# Side-chain recognition between a minibinder and PqqD

The starting design is an 89-residue minibinder with four helices, modelled against the pyrroloquinoline quinone biosynthesis peptide chaperone PqqD from Hyphomicrobiales. All structures and binding effects described here are computed, not measured.

Target sequence: MTATVRSRAIVSMQSRPVLQRHVRLQYDGVREAWALLSPEKIFWPNEVSLDILRLCNGRHNVAQMIALLADQYAAEQEEIAPDISAFLQEWSDKFLVSL

Starting design: SWKALFKSKDLTKEQRKLARKTYKLIMKAWKEYKAYGQDDEELEEKEEKLYMKLYKLYQIGMKGYKVKGEAHPSLKRLLKIAEERRKNQ

Backbone model:
């Protein structure tokens, strides 16, 4: 029996990020914070990470996400694009986001 | 980590056994999904119930766990921008 080896997905402006199956945002009333639940562990994203993760619903490509977040933070797209792309790549590499 | 539940002193012995059993089922399903990408709506619903059961045990068994802010080096500039915007409101 041989498991399928997945090639690394590379973030592009045309990628449409989606949280993987069984990965979801959940408000935790005990700790009064938003958790990201996943099969292997729970993550506790900060406010900026939450803003990005809430957009990972397949309705936006990365370029559109950058534009939305730039407006939200009153920042230039070029200023924040590298951060957003690196974040999405990191989470895709962890198999938490599908591109 | 969910595995912290297996030795939590805030859970009963029965609850720790349930956490281990539930985690094993979740990880089996997760490994199969990662390997083969199988879409099975009935199985997905069962897995959701397992995750919620495991999470309820986490609420009990890790009730004293304090959230620490997660560092995201890739978001350094965006975090700074967001903080500055909050201060100017």
């Amino acid at each position: 029996m041989t498991a399928t080896v997945r090639s690394r997905a590379i973030v592009s402006m045309q990628s449409r990020p989606v949280l993987q199956r069984h990965v979801r945002l959940q408000y935790d009333g005990v700790r009064e914070a938003w958790a990201l639940l996943s099969p292997e562990k729970i993550f506790w994203p900060n406010e900026v990470s939450l803003d990005i993760l809430r957009l990972c619903n397949g309705r936006h490509n990365v370029a559109q996400m950058i534009a939305l977040l730039a407006d939200q933070y009153a920042a230039e797209q070029e200023e924040i694009a590298p951060d957003i792309s690196a974040f999405l790549q990191e989470w895709s590499d962890k198999f938490l986001v599908s591109l | 980590s969910w595995k912290a539940l297996f030795k939590s002193k805030d859970l009963t012995k029965e609850q720790r056994k349930l956490a281990r059993k539930t985690y094993k089922l979740i990880m089996k399903a997760w490994k199969e999904y990662k390997a083969y990408g199988q879409d099975d709506e009935e199985l997905e619903e069962k897995e959701e119930k397992l995750y919620m059961k495991l999470y309820k045990l986490y609420q009990i068994g890790m009730k004293g766990y304090k959230v620490k802010g997660e560092a995201h080096p890739s978001l350094k500039r965006l975090l700074k921008i967001a903080e500055e915007r909050r201060k100017n409101q």

The binder's first two helices sit against target Pro39 and Glu40, while helix 3 runs from target Arg21 across the strands to Arg31. A long loop then passes target Trp44 and, with helix 4, meets the target helices bearing Val48, Tyr73 and Phe87. Each variant is made from the running best and compared with it.

## 1. Leu79 to Asn

Replacing Leu79 with Asn in helix 4 is predicted to be strongly beneficial. Leucine rests against target Val48, whereas asparagine hydrogen-bonds to target Asn46, and binder Glu70 gains a backbone-to-backbone bond with target Trp44. An amide appears to suit this partly polar spot. The variant becomes the running best.

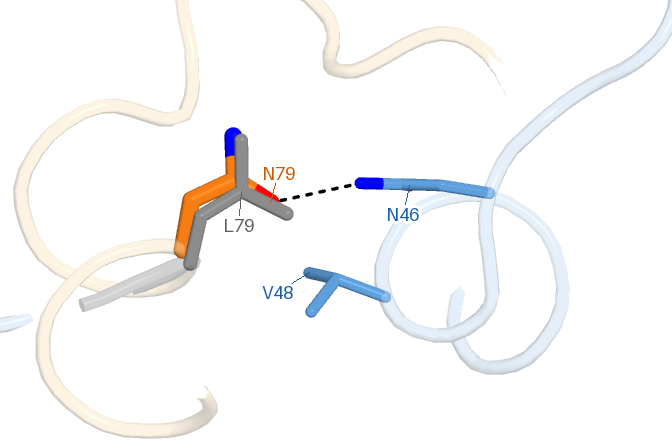
Leu79 to Asn beside target Asn46 and Val48, with the old side chain gray, the new one orange and target residues blue. In every panel, a dashed line is a polar contact in that particular model; only those that persist from model to model count as bonds in the text.

## 2. Tyr58 to Leu

With Tyr58 changed to Leu in helix 3, the design is expected to be a much weaker binder. The ring spans target Arg31, Ile42 and Trp44, but leucine reaches only Ile42, and binder Gln59 loses its bond to Arg31. Hydrophobicity alone seems insufficient, and Tyr58 stays.

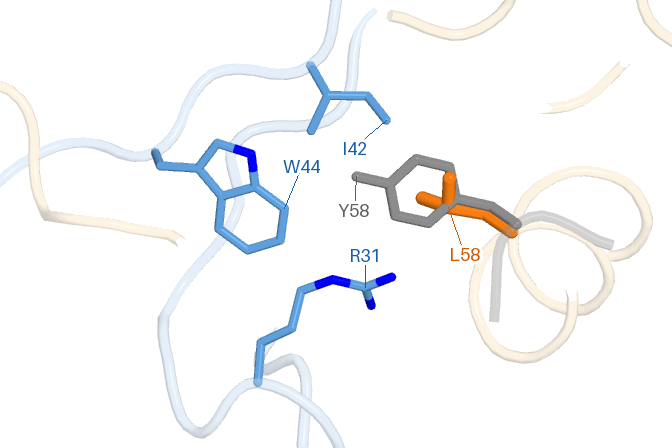
Tyr58 to Leu, with target Arg31, Ile42 and Trp44.

## 3. Leu75 to Asn

The loop substitution Leu75 to Asn is predicted to be deleterious and is dropped. Leucine lies against target Ile52, Asp83 and Phe87. Asparagine keeps Phe87, touches target Val48 and hydrogen-bonds to target Ser49, which apparently does not repay the lost packing.

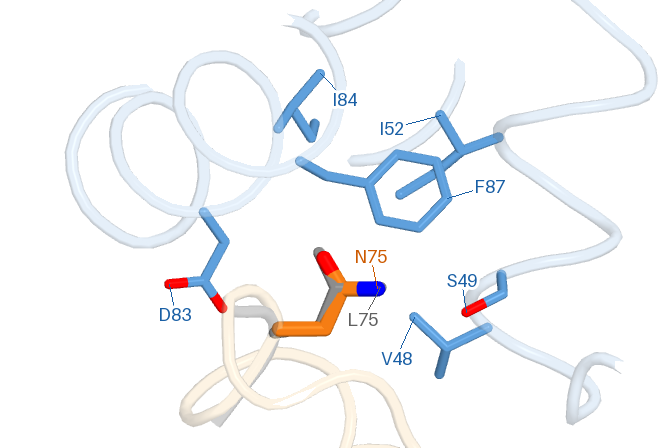
Leu75 to Asn, with target Val48, Ser49, Ile52, Asp83 and Phe87.

## 4. Trp30 to Leu and Glu44 to Ser

Changing Trp30 to Leu in helix 2 and Glu44 to Ser in helix 3 is expected to give a weaker binder. Leucine still touches target Glu40 but lacks the indole's hydrogen bond to it and its packing against target Pro39 and Phe95. Serine gives up contact with target Arg21. Either loss could be responsible, and neither substitution is kept.

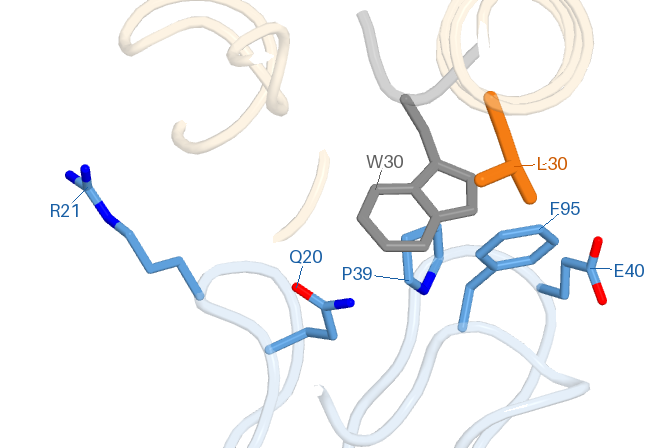
Trp30 to Leu, with target Pro39, Glu40 and Phe95.

## 5. Trp2 to Phe

In helix 1, Trp2 to Phe is predicted to be neutral. Both rings cover target Glu40, Lys41 and Ile42, so tryptophan's hydrogen bond to the backbone of target Ser38 looks dispensable. The running best retains Trp2.

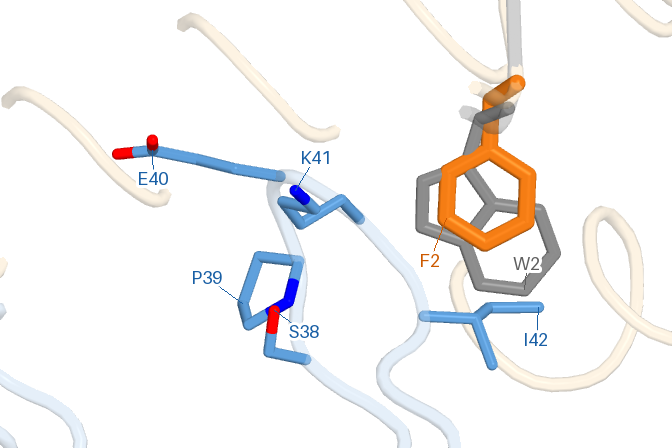
Trp2 to Phe, with target Ser38 through Ile42.

## 6. Ala71 to Lys

Ala71 to Lys is expected to leave binding about the same and is not adopted. Either loop residue only grazes target Asn46, and the added charge seems to find no partner.

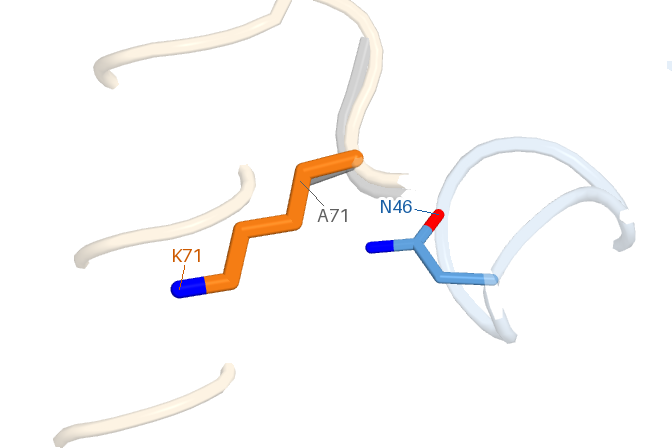
Ala71 to Lys, with target Asn46.

## 7. Tyr51 to Ile

A stronger binder is expected from Tyr51 to Ile in helix 3, and the substitution is carried forward. Tyrosine touches target His22 and Pro39. Isoleucine keeps Pro39, while binder Tyr33 moves from target Phe95 onto His22. The smaller side chain may let its neighbors settle more comfortably.

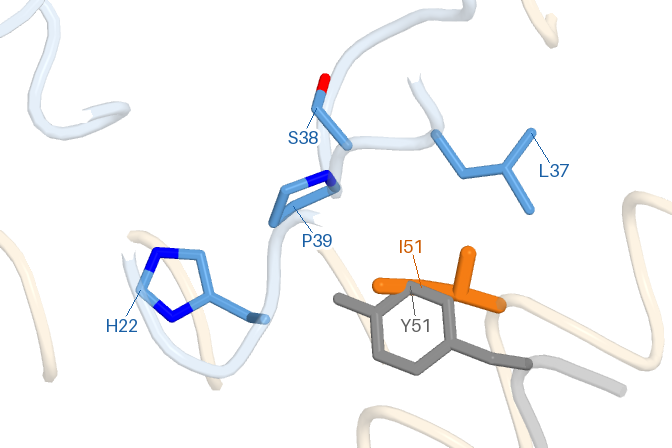
Tyr51 to Ile, with target His22 and Pro39.

## 8. Glu44 to Trp

The predicted effect of Glu44 to Trp is neutral. Tryptophan still lies against target Arg21, trading the salt bridge for a hydrogen bond to its backbone. Binder Glu41 takes over the charge pairing, which may compensate. Glu44 remains.

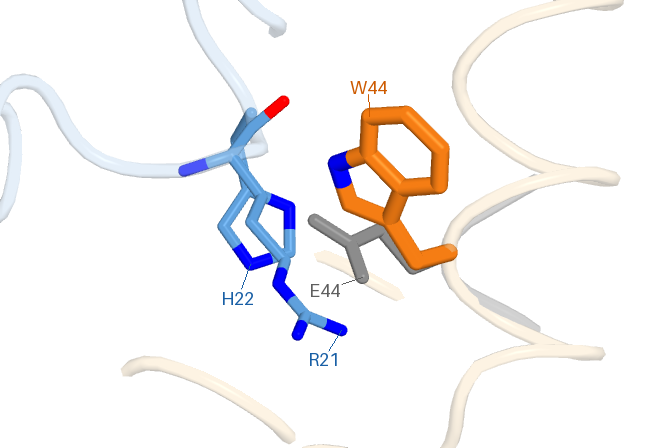
Glu44 to Trp, with target Arg21 and His22.

## 9. Leu75 to Glu and Ala82 to Phe

Together, Leu75 to Glu and Ala82 to Phe are predicted to be strongly deleterious. Glutamate bonds to target Ser49 but leaves target Ile52 and Asp83, and an acid may be unwelcome near that aspartate. In helix 4, phenylalanine extends alanine's contact with target Tyr73 to Val48, Ala75 and Ile80, while binder Glu70 loses its hold on target Trp44. The two effects cannot be separated, and both substitutions are discarded.

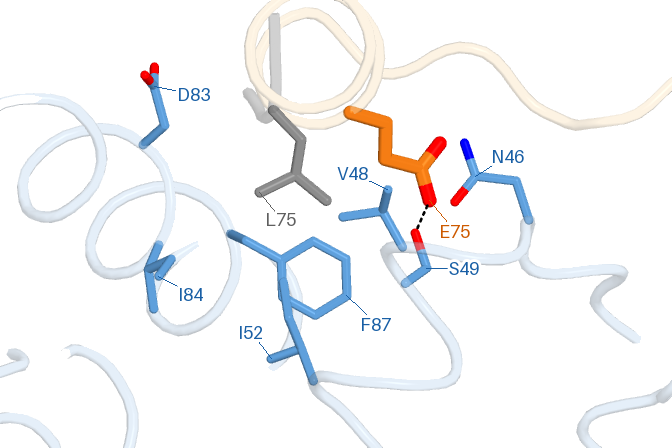
Leu75 to Glu, with target Ser49, Ile52, Asp83 and Phe87.

## 10. Trp2 to Ser and Lys68 to Trp

The variant combining Trp2 to Ser with Lys68 to Trp is expected to be a weaker binder and is set aside. Serine forfeits the packing and hydrogen bonds along target Ser38 through Ile42. Loop position 68 only brushes target Trp44 before and after, so the missing ring at position 2 is the likelier cause, though it is not isolated.

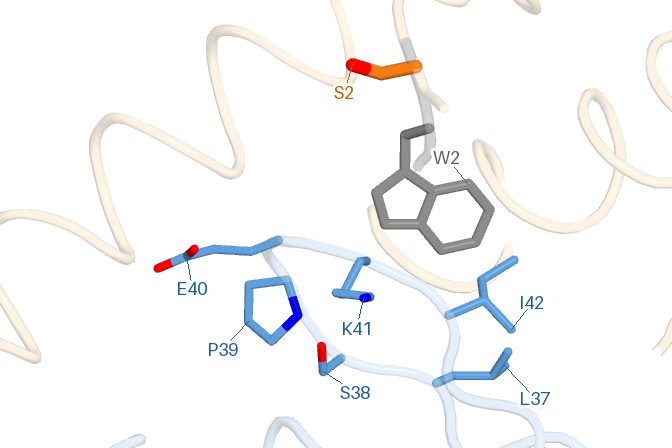
Trp2 to Ser, with target Leu37 through Ile42.

## 11. Leu75 to Lys

Substituting Lys for Leu75 is predicted to be deleterious. Lysine touches target Asp83 without forming a salt bridge and loses target Ile52 and Phe87. An opposite charge appears to be no replacement for nonpolar fit, and leucine stays.

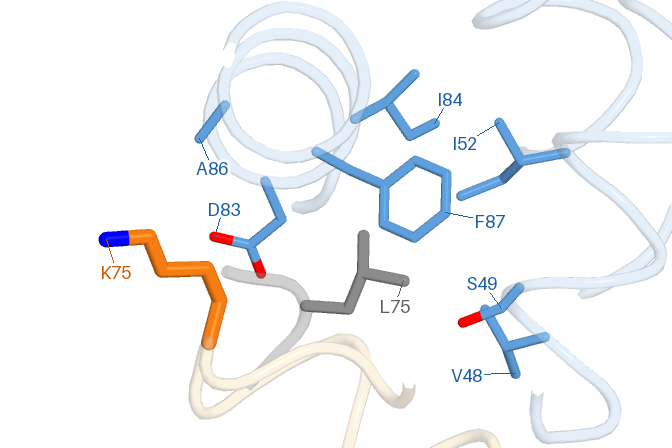
Leu75 to Lys, with target Ile52, Asp83 and Phe87.

## 12. Gln59 to Asp and His72 to Lys

A much weaker binder is expected when Gln59 to Asp in helix 3 accompanies His72 to Lys in the loop. Aspartate turns a hydrogen bond with target Arg31 into a salt bridge but lies near target Asp28. Lysine loses histidine's bond to target Glu90 and approaches target Lys94. Like charges may repel at either site, and the pair is dropped.

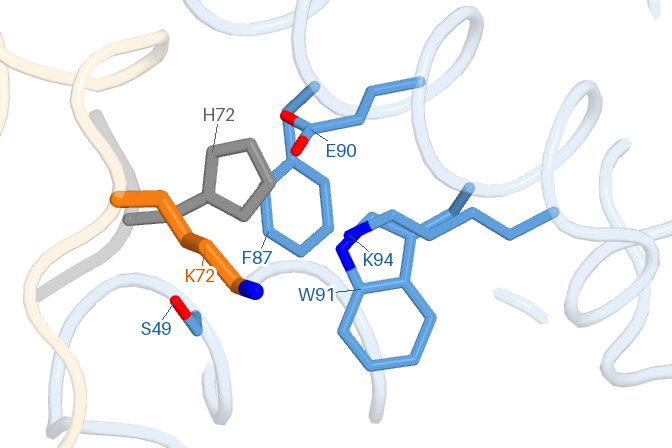
His72 to Lys, with target Phe87, Glu90, Trp91 and Lys94.

## 13. Tyr58 to Phe

Tyr58 to Phe is predicted to be neutral, leaving the running best unchanged. Phenylalanine preserves the contacts with target Arg31, Ile42 and Trp44. Set beside the leucine variant, this suggests that the broad ring matters and the hydroxyl adds little.

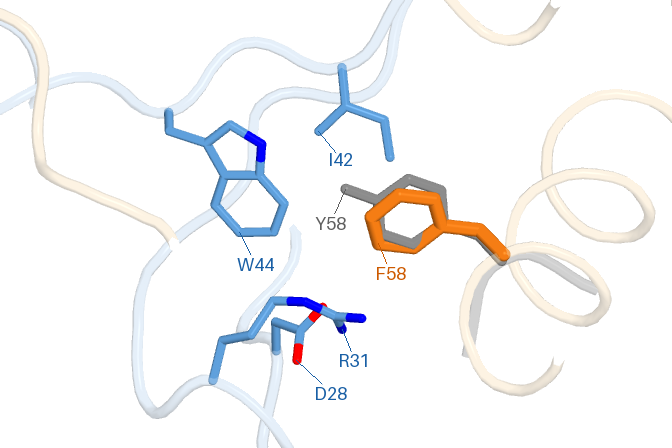
Tyr58 to Phe, with target Arg31, Ile42 and Trp44.

## 14. Leu75 to Trp

Exchanging Leu75 for Trp is expected to yield a weaker binder, so leucine is retained. The indole keeps target Phe87 but not Ile52 or Asp83, and binder Ser74 loses contact with target Ala86 and Phe87. The site seems to select for shape as well as hydrophobicity.

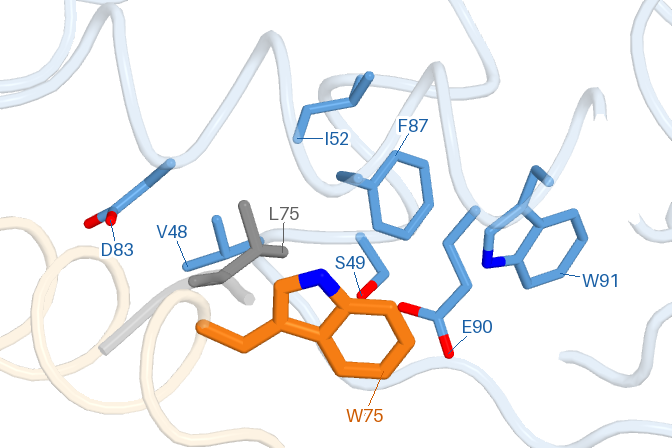
Leu75 to Trp, with target Ile52, Asp83 and Phe87.

## 15. Gly69 to Leu

In the loop, Gly69 to Leu is predicted to be neutral and is not kept. Glycine skims target Trp44, Pro45 and Asn46, while leucine rests against Trp44 and Asn46. The contacts do not explain why the added packing brings no gain.

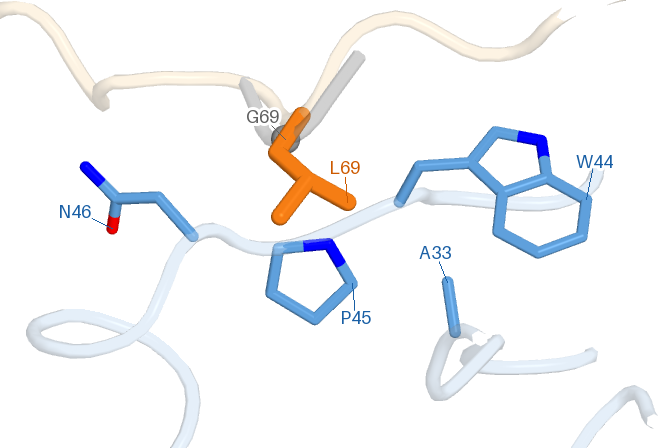
Gly69 to Leu, with target Trp44, Pro45 and Asn46.

## 16. Gly69 to Pro

Little change in binding is expected from Gly69 to Pro. Proline meets target Asn46, while binder Glu70 stops packing against target Trp44, possibly an even trade. The position seems tolerant of a rigid residue, but glycine remains.

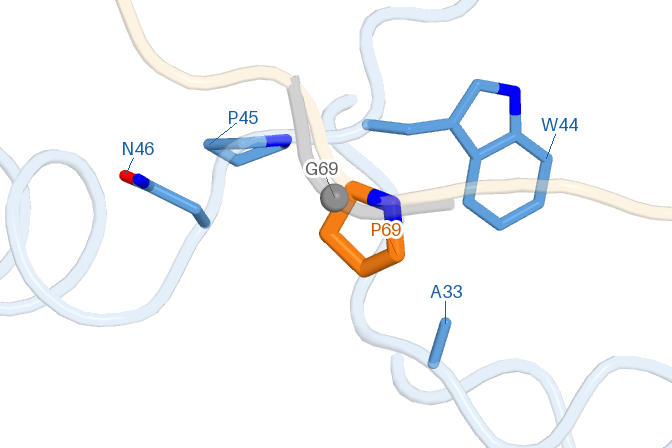
Gly69 to Pro, with target Trp44, Pro45 and Asn46.

## 17. Val67 to Met and Ile81 to Leu

Pairing Val67 to Met in the loop with Ile81 to Leu in helix 4 is predicted to be deleterious. Methionine keeps target Arg31 and Trp44 and adds Ala33. Leucine loses isoleucine's contact with target Glu79 and scarcely reaches target Tyr73 and Ala75. Looser packing of helix 4 is plausible, but either substitution could contribute, and neither is adopted.

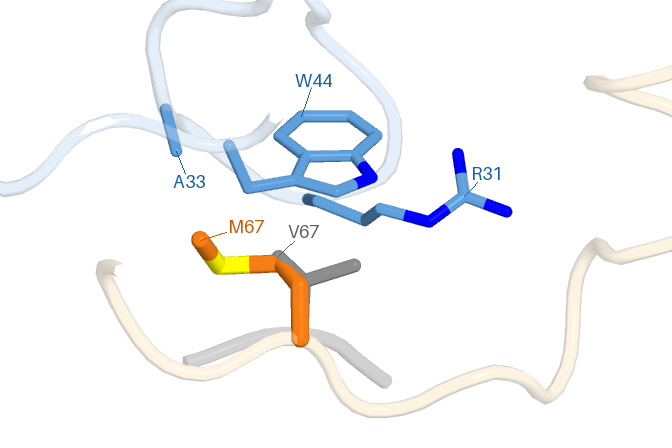
Val67 to Met, with target Arg31, Ala33 and Trp44.

## 18. Glu41 to Ile and Glu48 to Ala

Glu41 to Ile and Glu48 to Ala, both in helix 3, are jointly predicted to be beneficial and are carried forward. Isoleucine lies against target Arg21, which Glu41 hardly reaches, while alanine gives up a salt bridge with target Arg24. Binder Glu45 now pairs with Arg21, and binder Glu44 bonds to its backbone. A closer fit around that arginine may outweigh the lost bridge, though neither substitution can be credited alone.

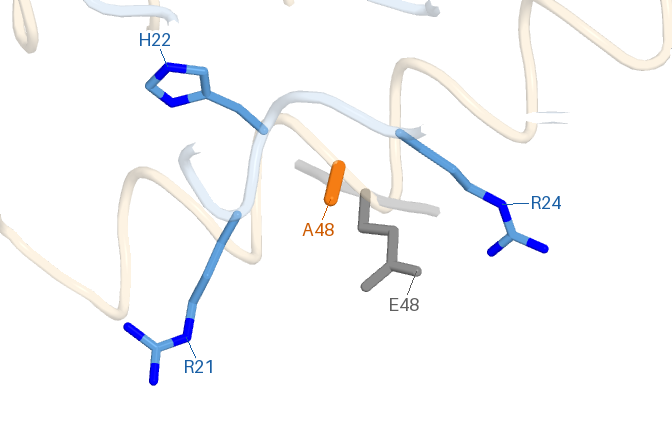
Glu48 to Ala, with target Arg21, His22 and Arg24.

## The resulting design

The best design overall is variant 18, which carries Glu41 to Ile, Glu48 to Ala, Tyr51 to Ile and Leu79 to Asn. It is expected to be a much stronger binder than the start, and its interface is modelled with confidence.

Final sequence: SWKALFKSKDLTKEQRKLARKTYKLIMKAWKEYKAYGQDDIELEEKEAKLIMKLYKLYQIGMKGYKVKGEAHPSLKRLNKIAEERRKNQ

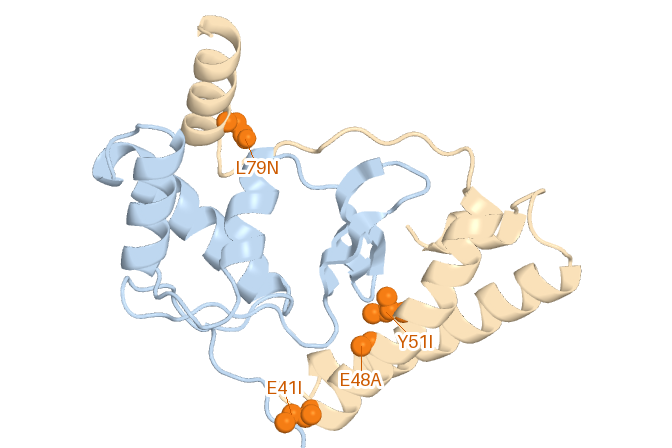
The whole final complex, with the target pale blue, the binder pale orange and side chains that differ from the start as orange spheres.

## What PqqD wants from a binder

The predictions favor an aromatic ring at binder position 58, across target Arg31, Ile42 and Trp44, and leucine at 75, against target Ile52 and Phe87. They prefer asparagine at 79, bonded to target Asn46, and compact isoleucine at 51, beside target Pro39. With less certainty, since the evidence involves paired substitutions, they support an aromatic residue at 2, tryptophan at 30, and Ile41 with Ala48 near target Arg21. Binder positions 69 and 71 appear tolerant.

They disfavor trading the ring at 58 for leucine and placing polar, charged or much bulkier residues at 75. Like charges beside target Asp28 or Lys94 are also probably best avoided, even when a salt bridge comes with the change.